Target, pyridoxine/pyridoxamine 5'-phosphate oxidase from Devosia (possibly a single domain of it): MGTRNFKKPVFLSLKQSGVASYRVDNAADALDYLKRFWSSPRTIEYRRAYAICLSALDNLGSAESARAYLIAAAERAGVLYRLHDRLGPRRSRTDARA

Starting binder, a 125-residue nanobody: QVQLVESGGGVVQTGDSLMLSCTVSGHTFSTRSAGWFRQTPRKQREFVAAIGSSGSPTIYGNSVKGRFTVSRDNAKNMVYLRMNSLKPEDTAVYFCAVAGYSGGISFGPSDYDYWGQGTQVTVSS

Here is the predicted structure of the unmutated complex.
């Protein structure tokens, strides 16, 4: 299937692994994750992300919209992964507490 | 018969980049997922990265994501691992591996039937 890549990838947790993350580069990857690795309830956010990713896969919708809806669903479900080696903002945490 | 040969290993400095290649001989590589694992001196074999038969999806070990990129060229029967921002902790023998049958993508070593002999990567401080 021909799909447009996201401008930036999305990394999602593989909770059953604990040692690996799933890199989503496009709507096809997003749908694979939503179908095979989603263990949270399939809420309205999930269904919305699924539908938008399908539209992007068919070139009927925006890849960047699919990315945004995937992130929203993943954040709600607690599966959006964060890179620990990008924690240079210890100063940023200090700034934020004011 | 399926044989895998890794190349591109060597000694590099902290912060350097390196690309490993894996040549897969035999048939049906283009329908199989592939992966990279590494064996460090102190640890059990560690999952590094995996890639689906079409070039996606990709899966990365937590210690390497954001720094390493797995890719493949099915026309050339090659799997690649680009390693950026290398650290001494990345020092290991790196193995490429291919699933024994089509479909799926996995991060467990038991899901891979074909393995290379490994290539050494050493990262100096």
């Amino acid at each position: 299937m021909g799909t447009r890549n996201f401008k930036k990838p999305v990394f999602l947790s593989l909770k059953q692994s604990g040692v690996a993350s799933y890199r989503v580069d496009n709507a096809a990857d997003a749908l694979d994750y939503l179908k095979r690795f989603w263990s949270s309830p399939r809420t309205i956010e999930y269904r919305r992300a699924y539908a938008i990713c399908l539209s992007a896969l068919d070139n009927l919708g925006s890849a960047e919209s699919a990315r945004a809806y995937l992130i929203a669903a993943a954040e709600r479900a607690g599966v959006l992964y964060r890179l620990h080696d990008r924690l240079g903002p210890r100063r940023s945490r200090t700034d934020a507490r004011a | 018969q399926v044989q895998l040969v890794e190349s591109g290993g060597g000694v590099v400095q902290t912060g350097d980049s390196l690309m490993l290649s894996c040549t897969v001989s035999g048939h049906t590589f283009s329908t199989r997922s592939a992966g990279w694992f590494r064996q460090t001196p102190r640890k059990q074999r560690e999952f590094v990265a995996a890639i689906g038969s079409s070039g996606s999806p990709t899966i990365y070990g937590n210690s390497v994501k954001g720094r390493f990129t797995v890719s493949r060229d099915n026309a050339k029967n090659m799997v690649y691992l680009r390693m950026n921002s290398l650290k001494p902790e990345d020092t290991a023998v790196y193995f490429c591996a291919v699933a024994g049958y089509s479909g799926g993508i996995s991060f467990g070593p038991s899901d891979y039937d074909y393995w290379g002999q490994g290539t050494q990567v050493t990262v100096s401080s």

The site centered on the target strand from Ala20 to Arg23, with Phe11, the loop residues Leu14, Ser17 and Tyr81, and a helix nearby. Numbering is sequential along each chain and follows no antibody scheme. At the start, binder Thr58, Tyr60 and Asn62 formed backbone hydrogen bonds with target Arg23, Ser21 and Val19, respectively, much as neighboring strands pair in a sheet. From the binder's framework, Phe47 rested on target Ala20, Lys65 lay against target Phe11 and Tyr81, and Asn62 also hydrogen-bonded to that tyrosine. All structures and outcomes here were predictions, with no measured affinities behind them.

The first variant, Pro57→Leu in the binder's CDR2, was computed to be unfavorable relative to the starting design. Proline had packed against target Tyr22, whereas the leucine variant could not be placed reliably on the target. Proline restrains the backbone, and this one directly preceded the strand-pairing segment, so its loss may have cost both shape and packing.

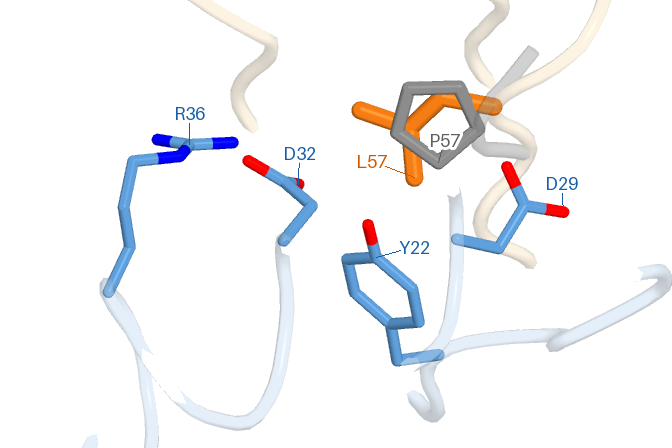
Pro57→Leu overlaid on the earlier design's pose, with the old side chain in gray, the new one in orange and target Tyr22, Asp29, Asp32 and Arg36 in blue. These views use one predicted model apiece and draw its polar contacts as dashes; a bond that most other predictions lack is treated as absent in the text.

With Ile105→Met/Phe107→Leu, both in CDR3, predicted binding was reduced. Binder Ile105 had only grazed target Arg36, while Phe107 had rested on target Leu14 and Ser17. No dependable pose emerged for the variant. Leucine kept the hydrophobic character of position 107 but removed its flat ring, a plausible cost that could not be separated from the effect of the methionine.

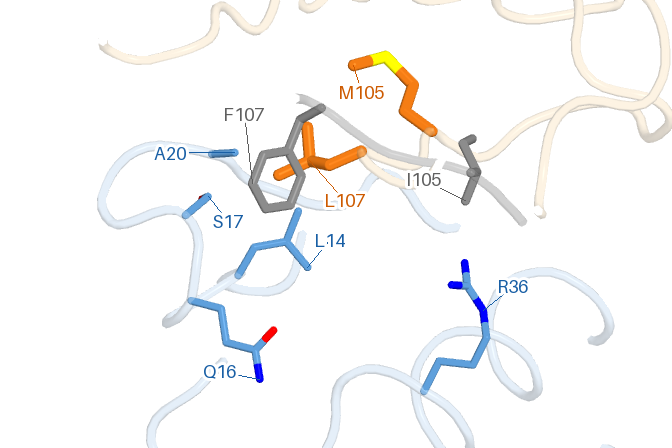
Ile105→Met/Phe107→Leu with target Leu14, Gln16, Ser17, Ala20 and Arg36.

Ile59→Thr in CDR2 made the modelled interface deteriorate. Isoleucine had spanned target Leu14 and Tyr22, and with threonine the binder's placement became uncertain. Both side chains branch near the backbone, but threonine is smaller and carries a hydroxyl, which probably suited this nonpolar patch less well.

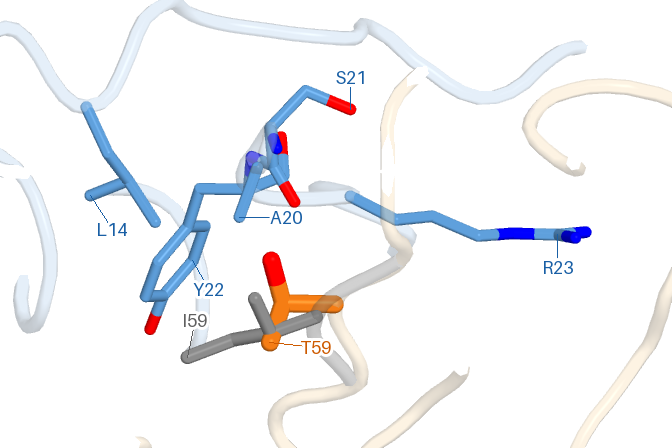
Ile59→Thr overlaid on the earlier pose, near target Leu14 and the strand from Ala20 to Arg23.

Ser56→Val, also in CDR2, reduced predicted binding. Serine had sat just within reach of Asp29 on the target helix, and the variant gave no trustworthy pose. A likely reason was that valine brought a nonpolar group near a carboxylate while offering it no hydrogen bond.

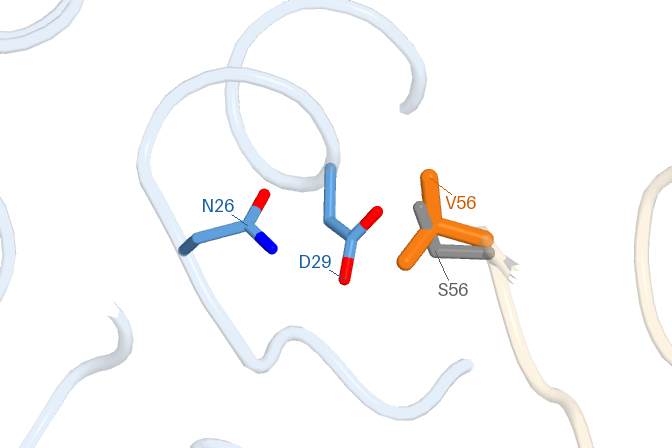
Ser56→Val overlaid on the earlier pose, beside target Asn26 and Asp29.

The CDR3 substitution Ile105→Val was computed to be unfavorable. Isoleucine's only contact had been a marginal one with target Arg36, yet shortening it left the complex poorly defined. The contacts did not explain this result.

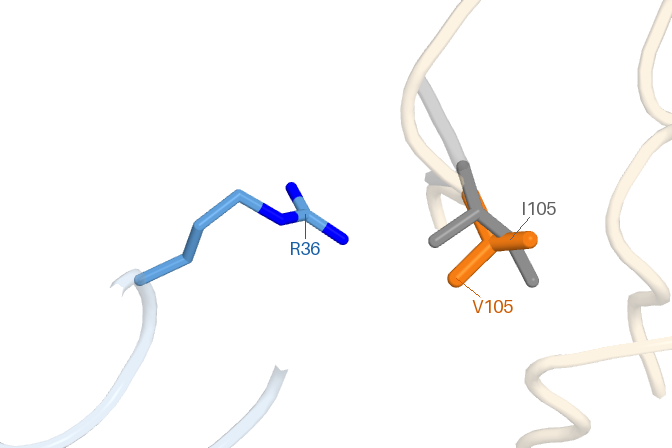
Ile105→Val and target Arg36, drawn on the earlier pose.

Ser56→Met/Phe107→Ile altered CDR2 and CDR3 together, and the modelled interface deteriorated. The serine near target Asp29 and the ring against target Leu14 and Ser17 were both gone, and no new contacts could be assigned with confidence. Methionine offers little to an acid, and isoleucine lacks a broad aromatic face, so either could have been responsible.

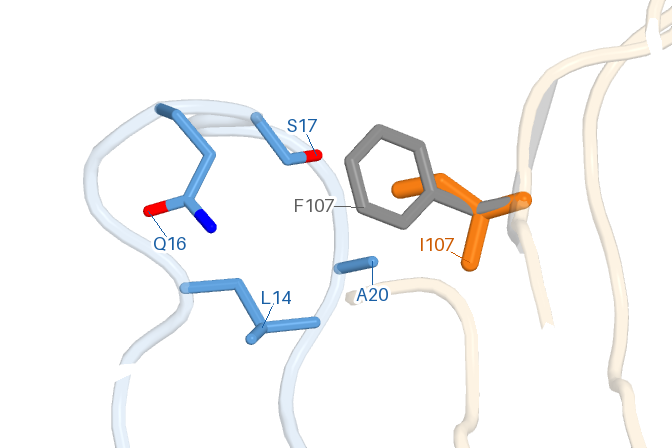
The Phe107→Ile substitution on the earlier pose, with target Leu14, Gln16, Ser17 and Ala20.

For Pro57→Thr/Phe107→Thr, predicted binding was reduced. Small polar side chains replaced the rings that had met target Tyr22 and the Leu14 and Ser17 loop, and the binder found no convincing position. A loss of nonpolar packing was a reasonable inference, although each substitution's share was unknown.

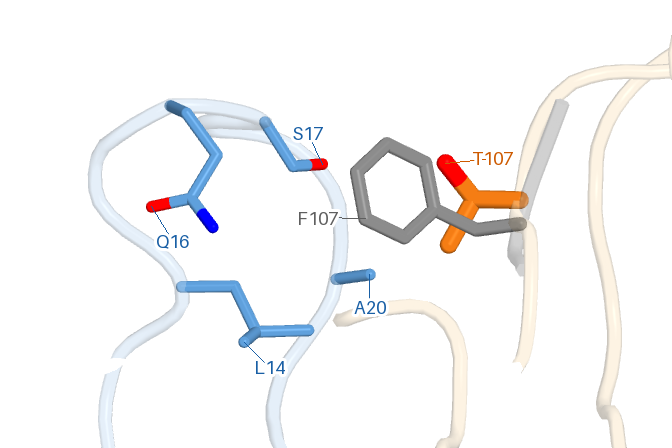
The Phe107→Thr substitution on the earlier pose, facing target Leu14, Gln16, Ser17 and Ala20.

Pro57→Asn alone was computed to be unfavorable. The proline's contact with target Tyr22 gave way to an uncertain pose. A polar replacement had now fared poorly, as had the nonpolar leucine, suggesting that proline's geometry mattered more than hydrophobicity alone.

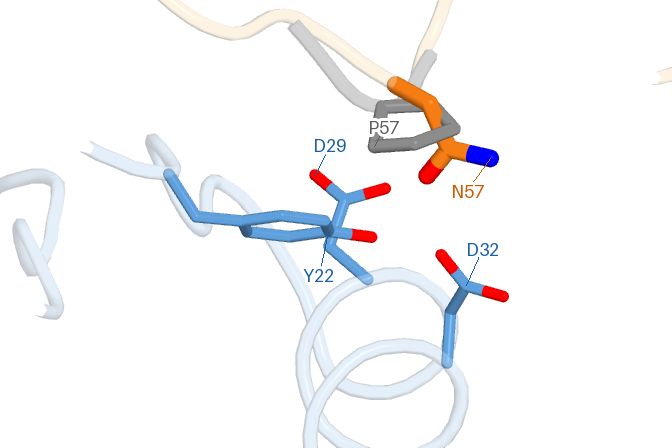
Pro57→Asn overlaid on the earlier pose, with target Tyr22, Asp29 and Asp32.

With Pro57→Arg/Ile59→Ala, the modelled interface deteriorated. Both original residues had leaned on target Tyr22, with Ile59 also reaching target Leu14, and the variant could not be positioned with any certainty. Alanine was probably too short to span that patch, and arginine lacked proline's rigidity, though the pair did not isolate either effect. The starting sequence remained the best design so far.

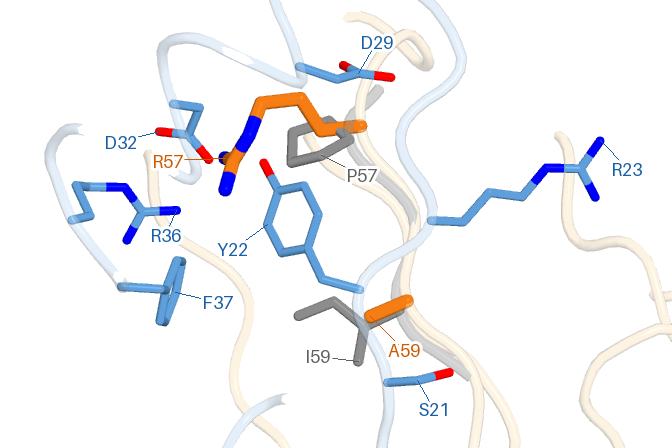
Pro57→Arg/Ile59→Ala on the earlier pose, among target residues including Tyr22, Asp29, Asp32 and Arg36.

Thr58→Lys/Ser106→Lys improved predicted binding. In CDR2, Lys58 kept the backbone hydrogen bond that threonine had made with target Arg23 and added a salt bridge to target Asp25. Position 106 in CDR3 had no persistent target contact before or after. Elsewhere, binder Tyr60 gained packing against target Phe11, and binder Asn62 lost its hydrogen bond to target Tyr81. The salt bridge was the most visible explanation, since a long basic side chain can reach an acid while its backbone stays paired, but neither lysine was tested alone. Both were carried forward.

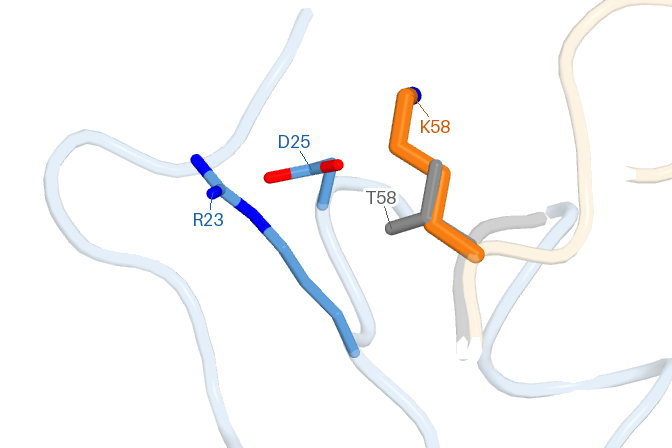
The Thr58→Lys substitution with target Arg23 and Asp25.

On that background, Ser56→Arg was computed to be favorable. In the best design so far, serine had hydrogen-bonded to target Asp29. Arginine formed a salt bridge with the same residue and lay against target Ala28 and Asp32. Its positive charge and longer reach appeared to suit this acidic stretch of helix, and the substitution was kept.

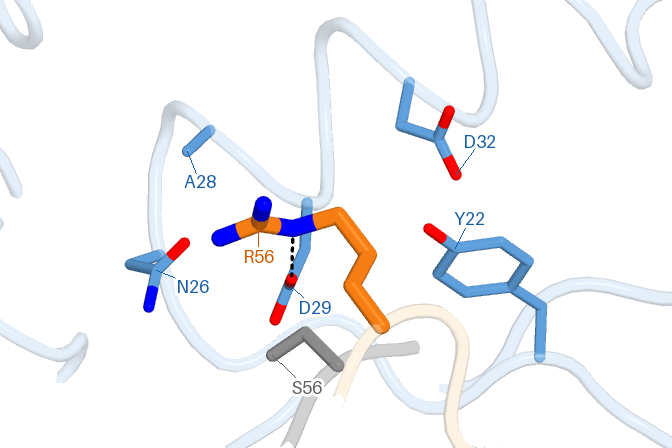
Ser56→Arg with target Tyr22, Asn26, Ala28, Asp29 and Asp32.

Phe107→Tyr left predicted binding essentially unchanged. Phenylalanine by now touched target Ala20 as well as Leu14 and Ser17; tyrosine kept the latter pair and exchanged Ala20 for Gln16. Binder Asn62 also gained hydrogen bonds to target Tyr81 and the backbone of target Gly18, without a net benefit. The position seemed to tolerate a hydroxyl when the aromatic ring remained. Phe107 was retained.

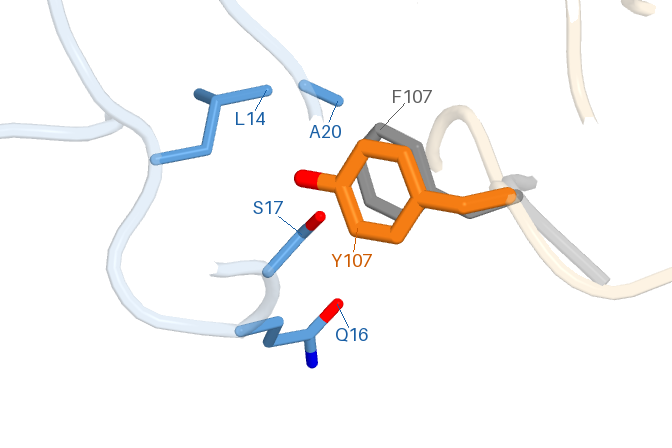
Phe107→Tyr beside target Leu14, Gln16, Ser17 and Ala20.

With Gly104→Asp in CDR3, the modelled interface improved. Glycine had made no lasting contact, whereas aspartate formed a salt bridge with target Arg36. The hydrogen bond from binder Asn62 to target Tyr81 also returned. The target helix carried a basic residue beyond its acidic ones, and the gain probably came from giving it an oppositely charged partner too. Asp104 joined Arg56, Lys58 and Lys106 in the best design so far.

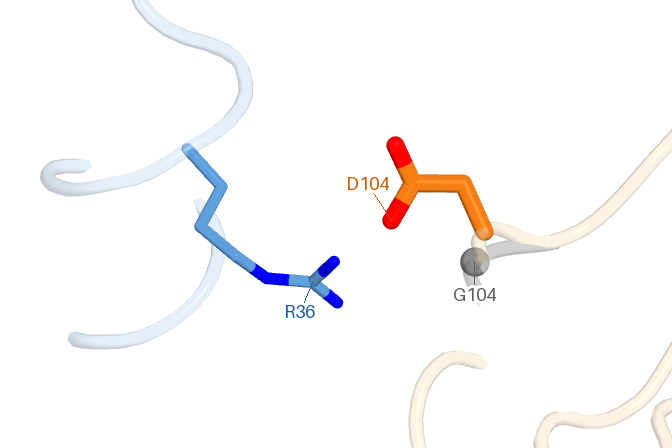
Gly104→Asp with target Arg36.

Arg56→Ser/Lys58→Thr restored the starting CDR2, and predicted binding was sharply reduced. The salt bridges to target Asp29 and Asp25 disappeared, along with arginine's packing on the helix. Serine scarcely reached Asp29, although threonine preserved the backbone bond to target Arg23. Binder Asn62 also lost its hydrogen bond to target Tyr81, and binder Phe107 its contact with target Ala20. Because Asp104 and Lys106 were still present, the result supported the importance of the basic CDR2 pair, without showing how much belonged to Lys58.

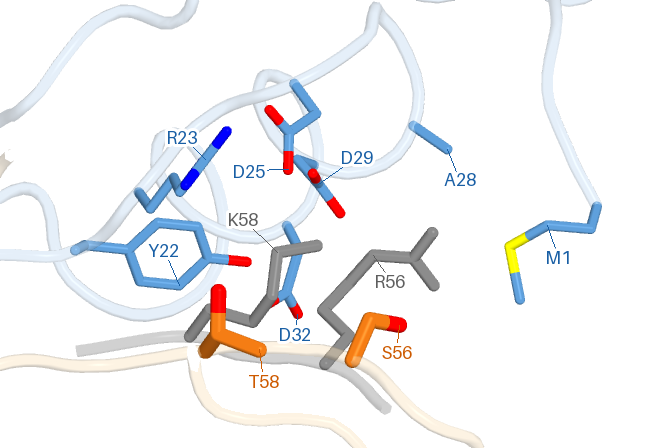
Arg56→Ser/Lys58→Thr among target residues including Arg23, Asp25, Ala28, Asp29 and Asp32.

Phe107→Lys was computed to be strongly unfavorable. The ring had covered target Leu14, Ser17 and Ala20, and with lysine no reliable pose was found. A flexible, charged side chain was presumably a poor match for this largely nonpolar surface. Together with the tolerated tyrosine, this pointed to an aromatic preference, which also fitted the earlier paired variants containing leucine, isoleucine or threonine here.

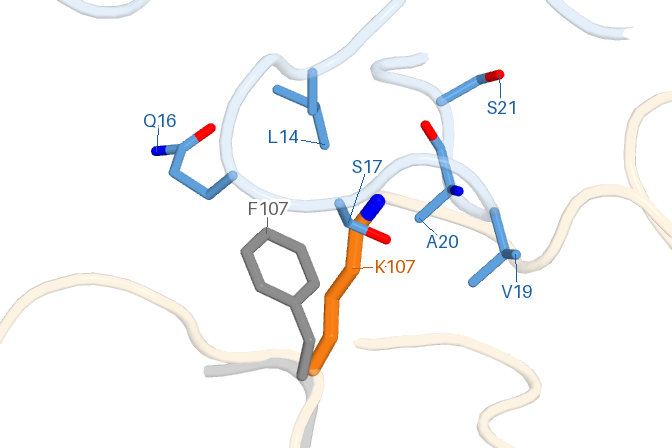
Phe107→Lys on the earlier pose, with target Leu14, Gln16, Ser17, Val19, Ala20 and Ser21.

After Arg56→Tyr, the modelled interface deteriorated. Arginine had lain along target Ala28, Asp29 and Asp32 and paired its charge with Asp29, while tyrosine only brushed the aspartates. A large side chain with a hydroxyl apparently could not stand in for a flexible, positively charged one.

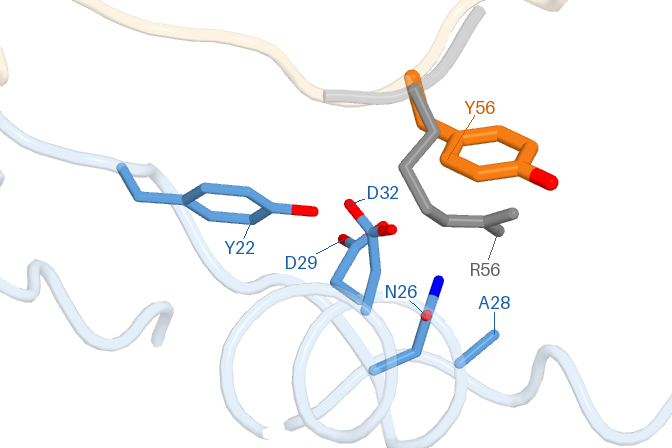
Arg56→Tyr near target Tyr22, Asn26, Ala28, Asp29 and Asp32.

Pro57→Ile greatly reduced predicted binding, even though isoleucine packed against target Tyr22 as proline had. Binder Arg56 traded its packing on target Asp32 for a salt bridge, and binder Asn62 traded its hydrogen bond to target Tyr81 for one to the backbone of target Gly18. These exchanges did not account for so large a loss. A role for proline in holding the shape of CDR2 remained an inference, but one consistent with every replacement tried there.

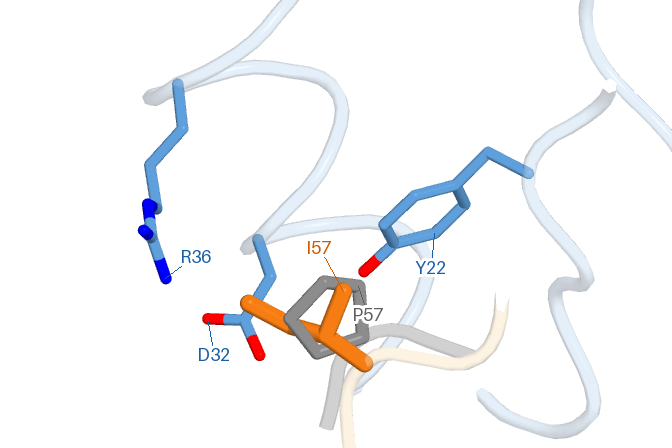
Pro57→Ile with target Tyr22, Asp32 and Arg36.

Arg56→Asn was computed to be unfavorable. Arginine's salt bridge and helix packing shrank to a faint contact with target Asp29. Asparagine can donate hydrogen bonds but is short and neutral, so polarity alone seemed insufficient to match arginine.

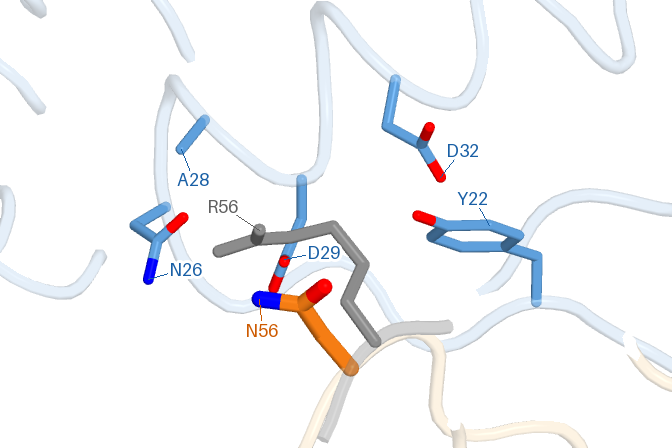
Arg56→Asn beside target Tyr22, Asn26, Ala28, Asp29 and Asp32.

The best design overall carried Ser56→Arg/Thr58→Lys/Gly104→Asp/Ser106→Lys. Its predicted binding was greatly improved over the start, although confidence in the modelled interface was only moderate.

Final binder: QVQLVESGGGVVQTGDSLMLSCTVSGHTFSTRSAGWFRQTPRKQREFVAAIGSSGRPKIYGNSVKGRFTVSRDNAKNMVYLRMNSLKPEDTAVYFCAVAGYSGDIKFGPSDYDYWGQGTQVTVSS

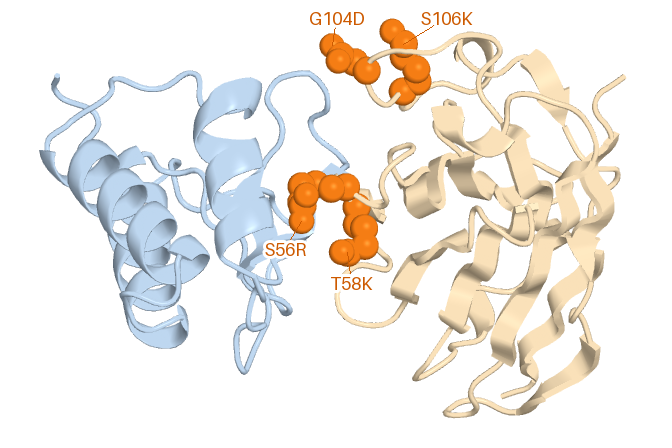
The whole final complex, with the target in pale blue, the binder in pale orange and the side chains that differ from the start as orange spheres.

Taken together, the predictions favored a binder that paired its backbone with target Val19, Ser21 and Arg23 through positions 62, 60 and 58, and packed closely beside that strand. The preferred binder residues were proline at 57 against target Tyr22, a hydrophobic isoleucine at 59 across target Leu14 and Tyr22, and phenylalanine or tyrosine at 107 against target Leu14 and Ser17. Framework residues Phe47, Tyr60, Asn62 and Lys65 also formed part of the interface but were never varied.

Around this core, the predictions favored complementary charges: binder Arg56 for target Asp29, binder Asp104 for target Arg36 and, less directly established, binder Lys58 for target Asp25. Binder Lys106 had no demonstrated role of its own. The computed results argued against replacing the binder's Pro57, shrinking Ile59 or Ile105, putting a neutral residue in place of Arg56, or giving up the aromatic ring at 107.